Interviewer: A phenylalanine in a target loop stands out at this site. The protein is a probable nicotinate-nucleotide adenylyltransferase from Chloroflexota, paired with a 77-residue minibinder.

Target: MDNGVKIGLLGGTFDPIHLGHMYLAKQAKNILGLEKVLFIPAGDPWMKNDKILSAPKHRLKMTHLALQNNRDFHVDDLEITRKGTSYTIDTIIELKDRFDPGTDFYLIMGEDAVNQINFWKDPNKIMTMVKLVVMRRFQEKSLALEIDKNIEFIWIKNSEMFREISSSKIRKKIKERKSVRKFVHRDVERYIRDKELYRNLDKKDD

Starting binder: QKIKFSSKFLRLAAPAKVLLEYAPDELSPEEKRVAEAVVKAAYGDTSAYLKLREKMSPEEIEEYVQKVIERFKGKFR

The two are predicted to dock like this:
Amino acid sequence: MDNGVKIGLLGGTFDPIHLGHMYLAKQAKNILGLEKVLFIPAGDPWMKNDKILSAPKHRLKMTHLALQNNRDFHVDDLEITRKGTSYTIDTIIELKDRFDPGTDFYLIMGEDAVNQINFWKDPNKIMTMVKLVVMRRFQEKSLALEIDKNIEFIWIKNSEMFREISSSKIRKKIKERKSVRKFVHRDVERYIRDKELYRNLDKKDD
Amino acid sequence: QKIKFSSKFLRLAAPAKVLLEYAPDELSPEEKRVAEAVVKAAYGDTSAYLKLREKMSPEEIEEYVQKVIERFKGKFR
């Protein structure tokens, strides 16, 4: 009877945010009837060293720029502002404290992130607090099919247009001085150019 | 070539691949070699795995990789 508001949570490094992220959020919102999607730039650093090249301020700004034309997409900086290692369980607990108790949370991720669930802090507790939404990859064999079948996922099909977009490929194109306008919001591309981000992939951009 | 891997083995390959990709500097050279052999075997290249089998049973290889994986639980997100 009192159907709670449905909120999507899309975590990622956003280094940079790209049209694949936007597509995933839009698809999840439309298919699941989400009221809004919170984009949560990752805190710095995870165990995954050297994979995050731009400082949190740049990732946050690029995310704001990508979302500026979408009323239902918001950025939340709670992981970036958190002191110490940022764990997904802590993020979910904090967000549930800020929303009404009847709110349904949907944790949105790409299929590669599913393979990392074994290494999350308190993954069973996370799964009691959110529903897992996964975008399926079409282009390669994925070991994700070997994931524990006791975990319930909501699967979303990817588009052929967006399936090849990744931040890593975008960073490589920028290093090679190739255009990335087809893969990122135009204001994100302009920001990257103006701040000279990703010119040398062997060092971080302050 | 004649090796058919169990679903338990294949479930070890996915997290092993994650460790090789995201935390290679946290693995010893031997841990990397064993993890790489398991991942390659899951994708059809059994040559490194067969070299491990000269000194380790299939069960010993699986237990080794499982212990490596368990060291990293709770360490990512």

How do they meet?

Designer: The binder's first and fourth helices and its tail gather around that residue, target Phe119. All structures and binding effects here are computed, not measured. Each trial is compared with the parent, the best design so far.

Interviewer: What does K17V/Y43L/G74L do?

Designer: It is predicted to impair binding severely, with no reliable pose. In the parent, helical Lys17 grazes target Leu143, Tyr43 in the second helix rests against it, and tail Gly74 forms a backbone hydrogen bond with target Phe119. Leucine may not tolerate glycine's backbone shape, but the replacements are not separated.

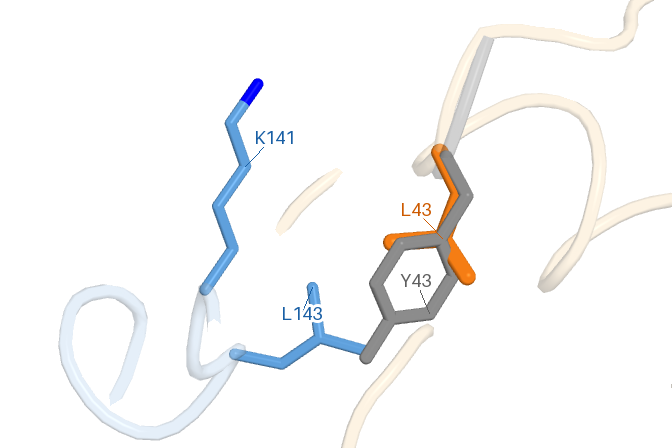
Y43L overlaid on the parent's pose near target Lys141 and Leu143, with the old side chain gray, the new orange and target residues blue. Throughout, dashed lines are the polar contacts of just the one model drawn; the discussion ignores those that don't recur across predictions.

Interviewer: And L10F/V18I/F72Y?

Designer: This is expected to hurt, and the placement becomes uncertain. In the parent's first helix, Leu10 meets target Glu146 and Val18 meets Asn115, Gln116 and Phe119. Phe72, in the fourth helix, touches target Met47 and Phe119. Each replacement adds bulk, so crowding is possible.

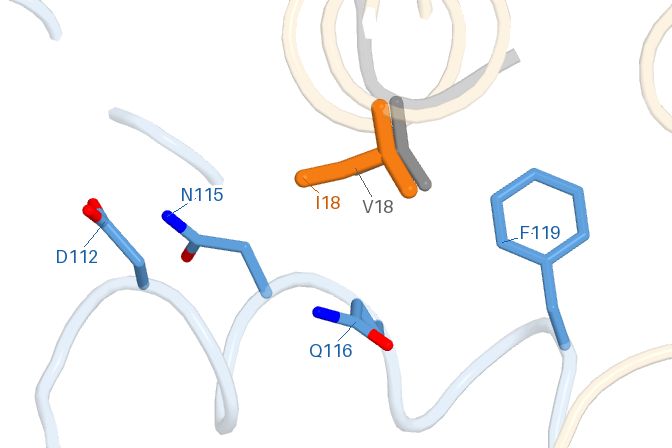
V18I beside target Asp112, Asn115, Gln116 and Phe119.

Interviewer: What about S7D/V18L/I69V?

Designer: The modelled interface deteriorates, leaving no dependable pose. Ser7, in the first helix, only brushes target Glu146, which aspartate might repel. Val18 and fourth-helix Ile69 both contact target Phe119, so enlarging one and trimming the other could spoil that fit.

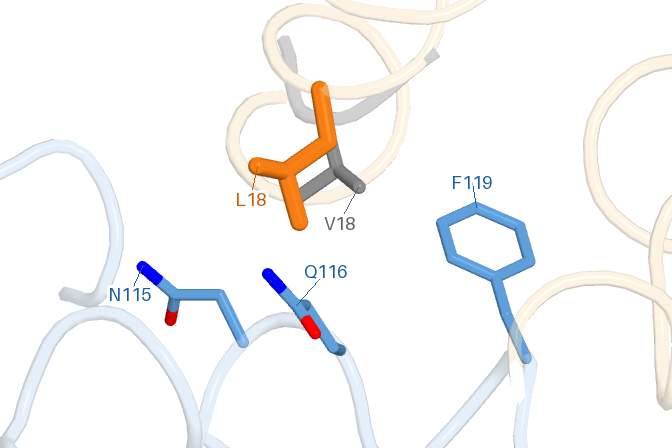
V18L beside target Asn115, Gln116 and Phe119.

Interviewer: How does L19I/K73H/R77L fare?

Designer: It is expected to reduce affinity, and its pose is unresolved. In the parent, helical Leu19 lies against target Phe119, while tail Lys73 skims Asn118 and Phe119. Terminal Arg77 contacts target Trp46 and Trp120 and hydrogen-bonds to Thr88. Leucine lacks arginine's reach and polar tip, which may contribute.

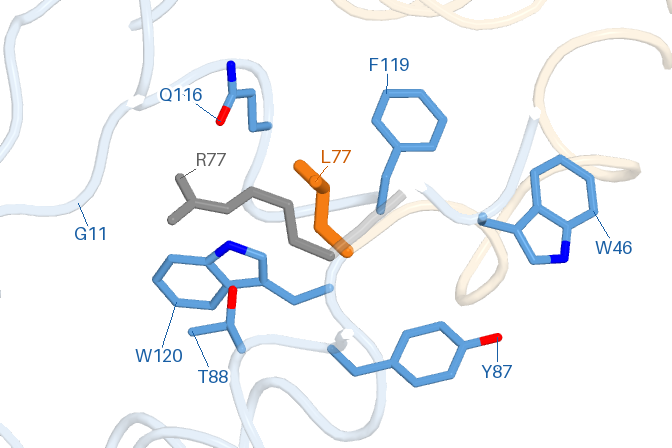
R77L among target Gly11, Trp46, Tyr87, Thr88, Gln116, Phe119 and Trp120.

Interviewer: What follows from R11E/A13V/F72L?

Designer: Predicted binding is essentially unchanged, so the parent stays. In the first helix, position 11 loses target Glu146 and position 13 loses its faint touch on Leu143. Leu72 keeps target Phe119 but lets go of Met47. New packing elsewhere, including binder Phe76 against target Trp120, may compensate.

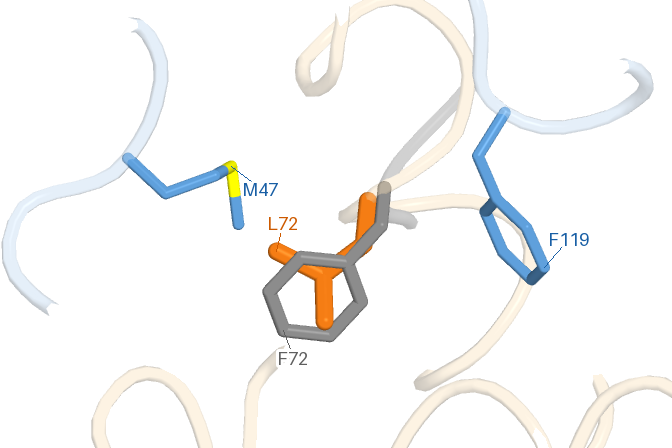
F72L beside target Met47 and Phe119.

Interviewer: And I3V/A14L/P15L?

Designer: The modelled interface clearly improves, and this becomes the parent. In the first helix, Ala14 barely reaches target Asn115 and Leu143, whereas Leu14 sits against Leu143 and Ile147. Leu15 keeps proline's contact with target Phe119 and adds Asn118. The leucines plausibly cover more nonpolar surface, and removing proline may steady the helix. Loop position 3 makes no lasting contact either way.

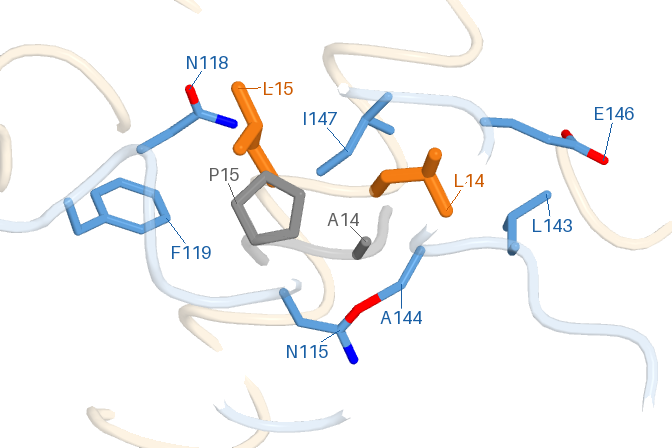
A14L/P15L with target Asn115, Asn118, Phe119, Leu143, Ala144, Glu146 and Ile147.

Interviewer: What happens with A23K/D25K/F72L?

Designer: This is expected to enhance affinity greatly, and all three carry into the new parent. In the loop after the first helix, Ala23 only grazes target Met47, but Lys23 lies along it and forms a salt bridge with Asp50. Asp25 has no stable partner, while Lys25 contacts target Asn49 and hydrogen-bonds to it through the backbone. Positive charge seems to suit this acidic neighborhood. Position 72 retains target Phe119, and binder Tyr22 gains a hydrogen bond to target Asp112.

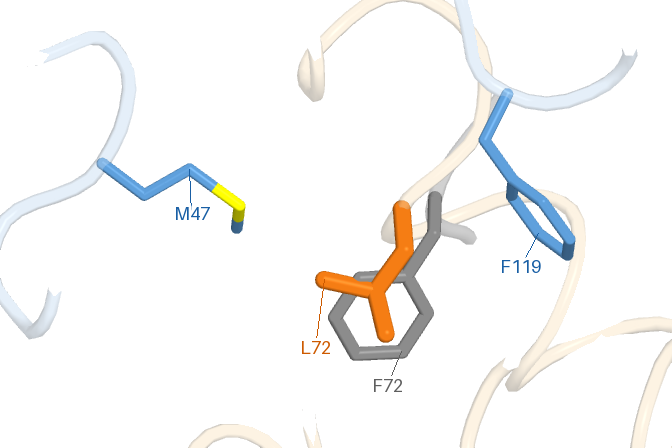
F72L next to target Met47 and Phe119.

Interviewer: What about V3I/K23A/K25D?

Designer: It is computed to be strongly unfavorable. The salt bridge to target Asp50 and the contacts with Asn49 disappear, and Ala23 scarcely reaches Met47. Since Leu72 remains and position 3 stays off the interface, the lysines probably supply much of the preceding gain, though their individual shares are unknown.

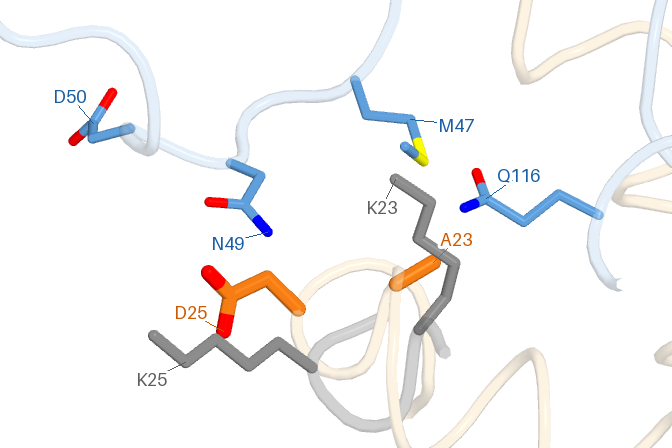
K23A/K25D facing target Met47, Asn49, Asp50 and Gln116.

Interviewer: How does R11D/K23L/L72N turn out?

Designer: The modelled interface deteriorates sharply, with no trustworthy pose. The parent's Arg11 hydrogen-bonds to the backbone of target Ile147, a role aspartate is poorly equipped for. Leu23 cannot form a salt bridge with target Asp50, and Asn72 makes a nonpolar neighbor of target Phe119 polar. Any of these could matter.

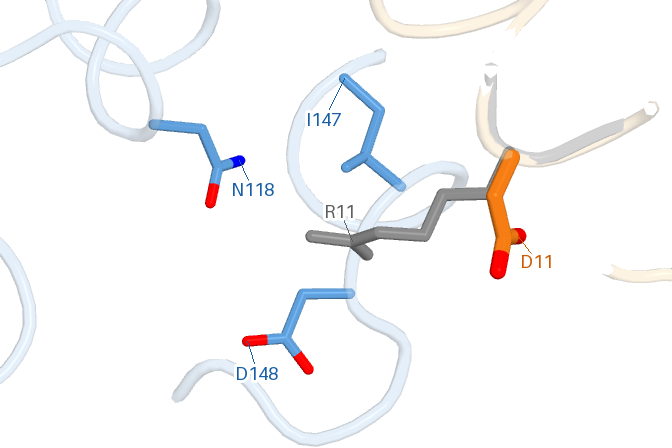
R11D overlaid on the parent's pose near target Asn118, Ile147 and Asp148.

Interviewer: And L72E/K75I/F76Y?

Designer: Expect it to hurt considerably, with the predicted placement in doubt. In the parent's tail, Lys75 and Phe76 contact target Met47 and make backbone hydrogen bonds with Phe119, and Phe76 also nestles against Gln116 and Phe119. A charge at 72 or a hydroxyl at 76 may be costly to bury, and branched isoleucine could alter the tail's shape.

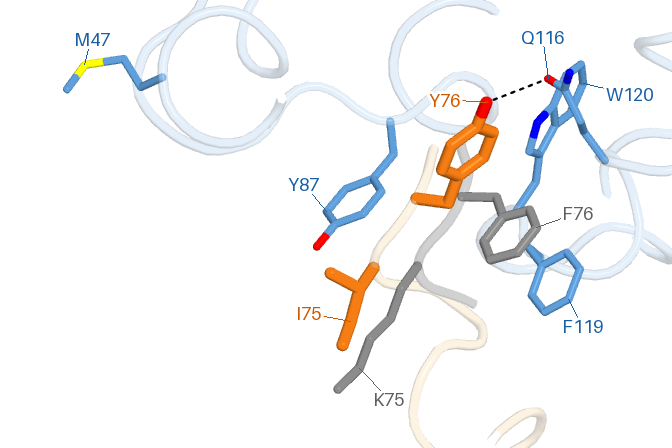
F76Y/K75I with target Met47, Tyr87, Gln116, Phe119 and Trp120.

Interviewer: What does R11K/L14A/L72F do?

Designer: It is predicted to impair binding markedly. Lys11 touches target Glu146 and Ile147 but lacks arginine's hydrogen bond. Ala14 keeps target Leu143 while losing Glu146 and Ile147, and Phe72 still meets Phe119. Binder Tyr22 also loses target Asp112. A looser fit along the first helix is a reasonable inference.

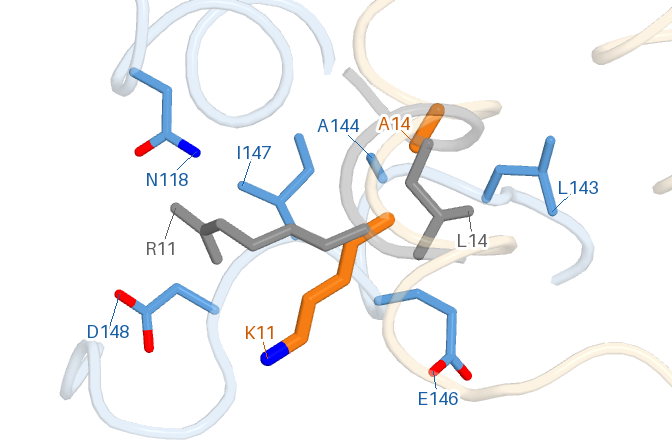
L14A/R11K beside target Asn118, Leu143, Ala144, Glu146, Ile147 and Asp148.

Interviewer: What about Y22R/K23W/G74Y?

Designer: The combination is computed to be highly unfavorable. At the end of the first helix, Arg22 keeps target Gln116 but loses tyrosine's hydrogen bonds to Asp112 and Asn115. Trp23 leaves target Met47 and Asp50 for Phe119. Tyr74 moves its backbone hydrogen bond from target Phe119 to Asn118 and touches Pro123. The binder shifts, and the new contacts apparently fail to replace the old.

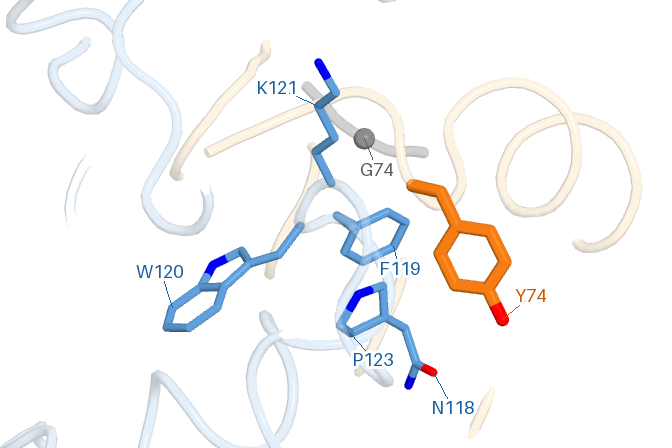
G74Y with target Asn118, Phe119, Trp120, Lys121 and Pro123.

Interviewer: And K23N/G74I/R77W?

Designer: A large reduction in affinity is expected, and no convincing pose emerges. Asn23 lacks the charge that pairs with target Asp50. Ile74 may strain the tail where glycine bonds to target Phe119. The parent's Arg77 lies against target Trp46 and Trp120, now with a backbone hydrogen bond to Lys121, and a rigid indole may not fit there.

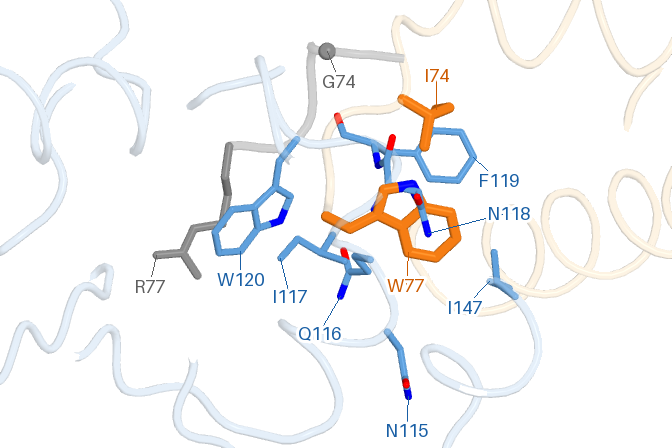
R77W/G74I overlaid on the parent's pose near target Asn115, Gln116, Ile117, Asn118, Phe119, Trp120 and Ile147.

Interviewer: How does V18A/L19I/L72F fare?

Designer: It is expected to hurt substantially. All three positions still touch target Phe119, but Ala18 loses valine's contacts with Gln116 and Leu143. The binder moves, and its Tyr22 loses the hydrogen bond to target Asp112. Alanine may underfill the space, although the accompanying replacements prevent assigning blame.

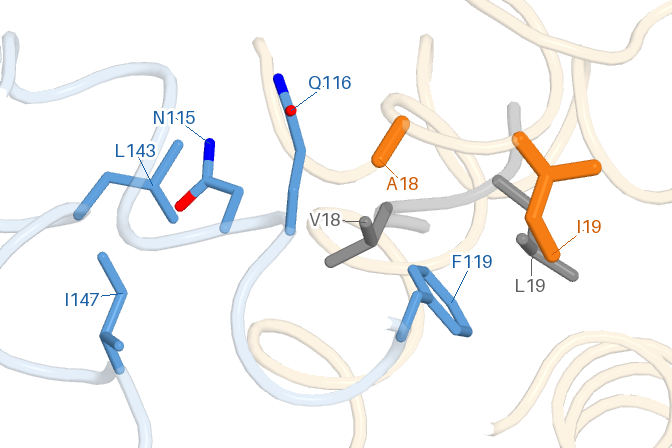
V18A/L19I among target Asn115, Gln116, Phe119, Leu143 and Ile147.

Interviewer: What follows from R11A/K23A/F76Q?

Designer: Predicted binding is heavily impaired, and the pose is unreliable. The alanines remove the side chains that bond to target Ile147 and Asp50, while Gln76 removes the ring resting against target Met47, Gln116 and Phe119. Weakening these separate regions together probably explains the result.

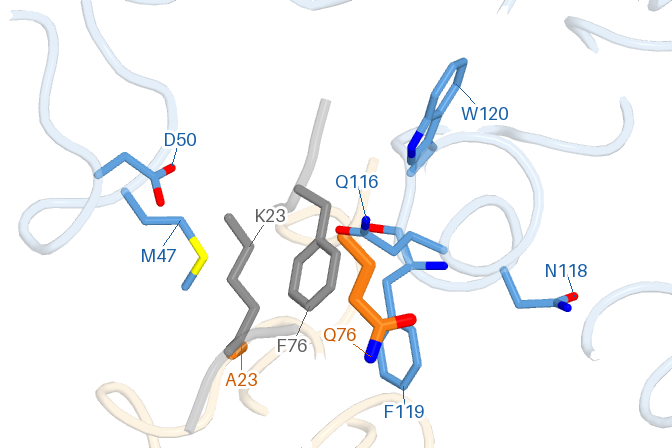
F76Q/K23A overlaid on the parent's pose near target Met47, Asp50, Gln116, Asn118, Phe119 and Trp120.

Interviewer: Which design is best overall?

Designer: The one carrying I3V/A14L/P15L/A23K/D25K/F72L. It is predicted to bind far better than the start, with a confidently modelled interface.

Final binder: QKVKFSSKFLRLALLAKVLLEYKPKELSPEEKRVAEAVVKAAYGDTSAYLKLREKMSPEEIEEYVQKVIERLKGKFR

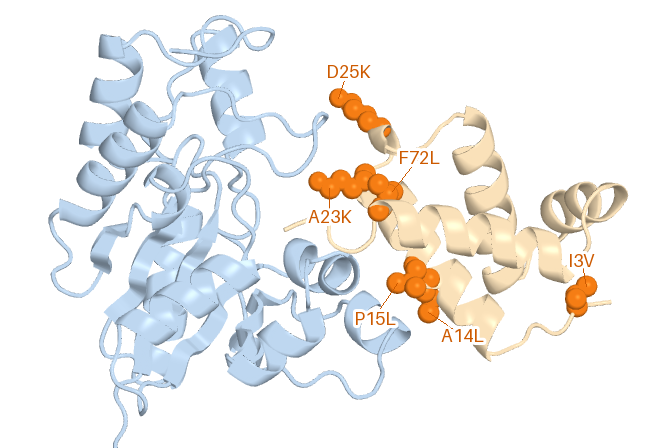
The whole final complex, with the target pale blue, the binder pale orange and side chains differing from the start as orange spheres.

Interviewer: What does this target want from a binder?

Designer: The predictions favor a nonpolar collar around target Phe119, made of binder Leu15, Val18, Leu19, Ile69, Leu72 and Phe76, with Leu14 extending onto target Leu143 and Ile147. The binder's tail, from Gly74 through Arg77, supplies backbone hydrogen bonds to target Phe119 and Lys121.

Around that core, they favor Arg11 reaching the backbone of target Ile147, Tyr22 hydrogen-bonding to target Asp112 and Asn115, and lysines at 23 and 25 facing the target's Met47, Asn49 and Asp50 loop.

The best-supported warning is against removing those lysines together. Designs that shrink position 14, resize Val18, put polar residues at 72 or 76, enlarge Gly74 or replace Arg77 also fare poorly in the predictions, though always with other replacements alongside.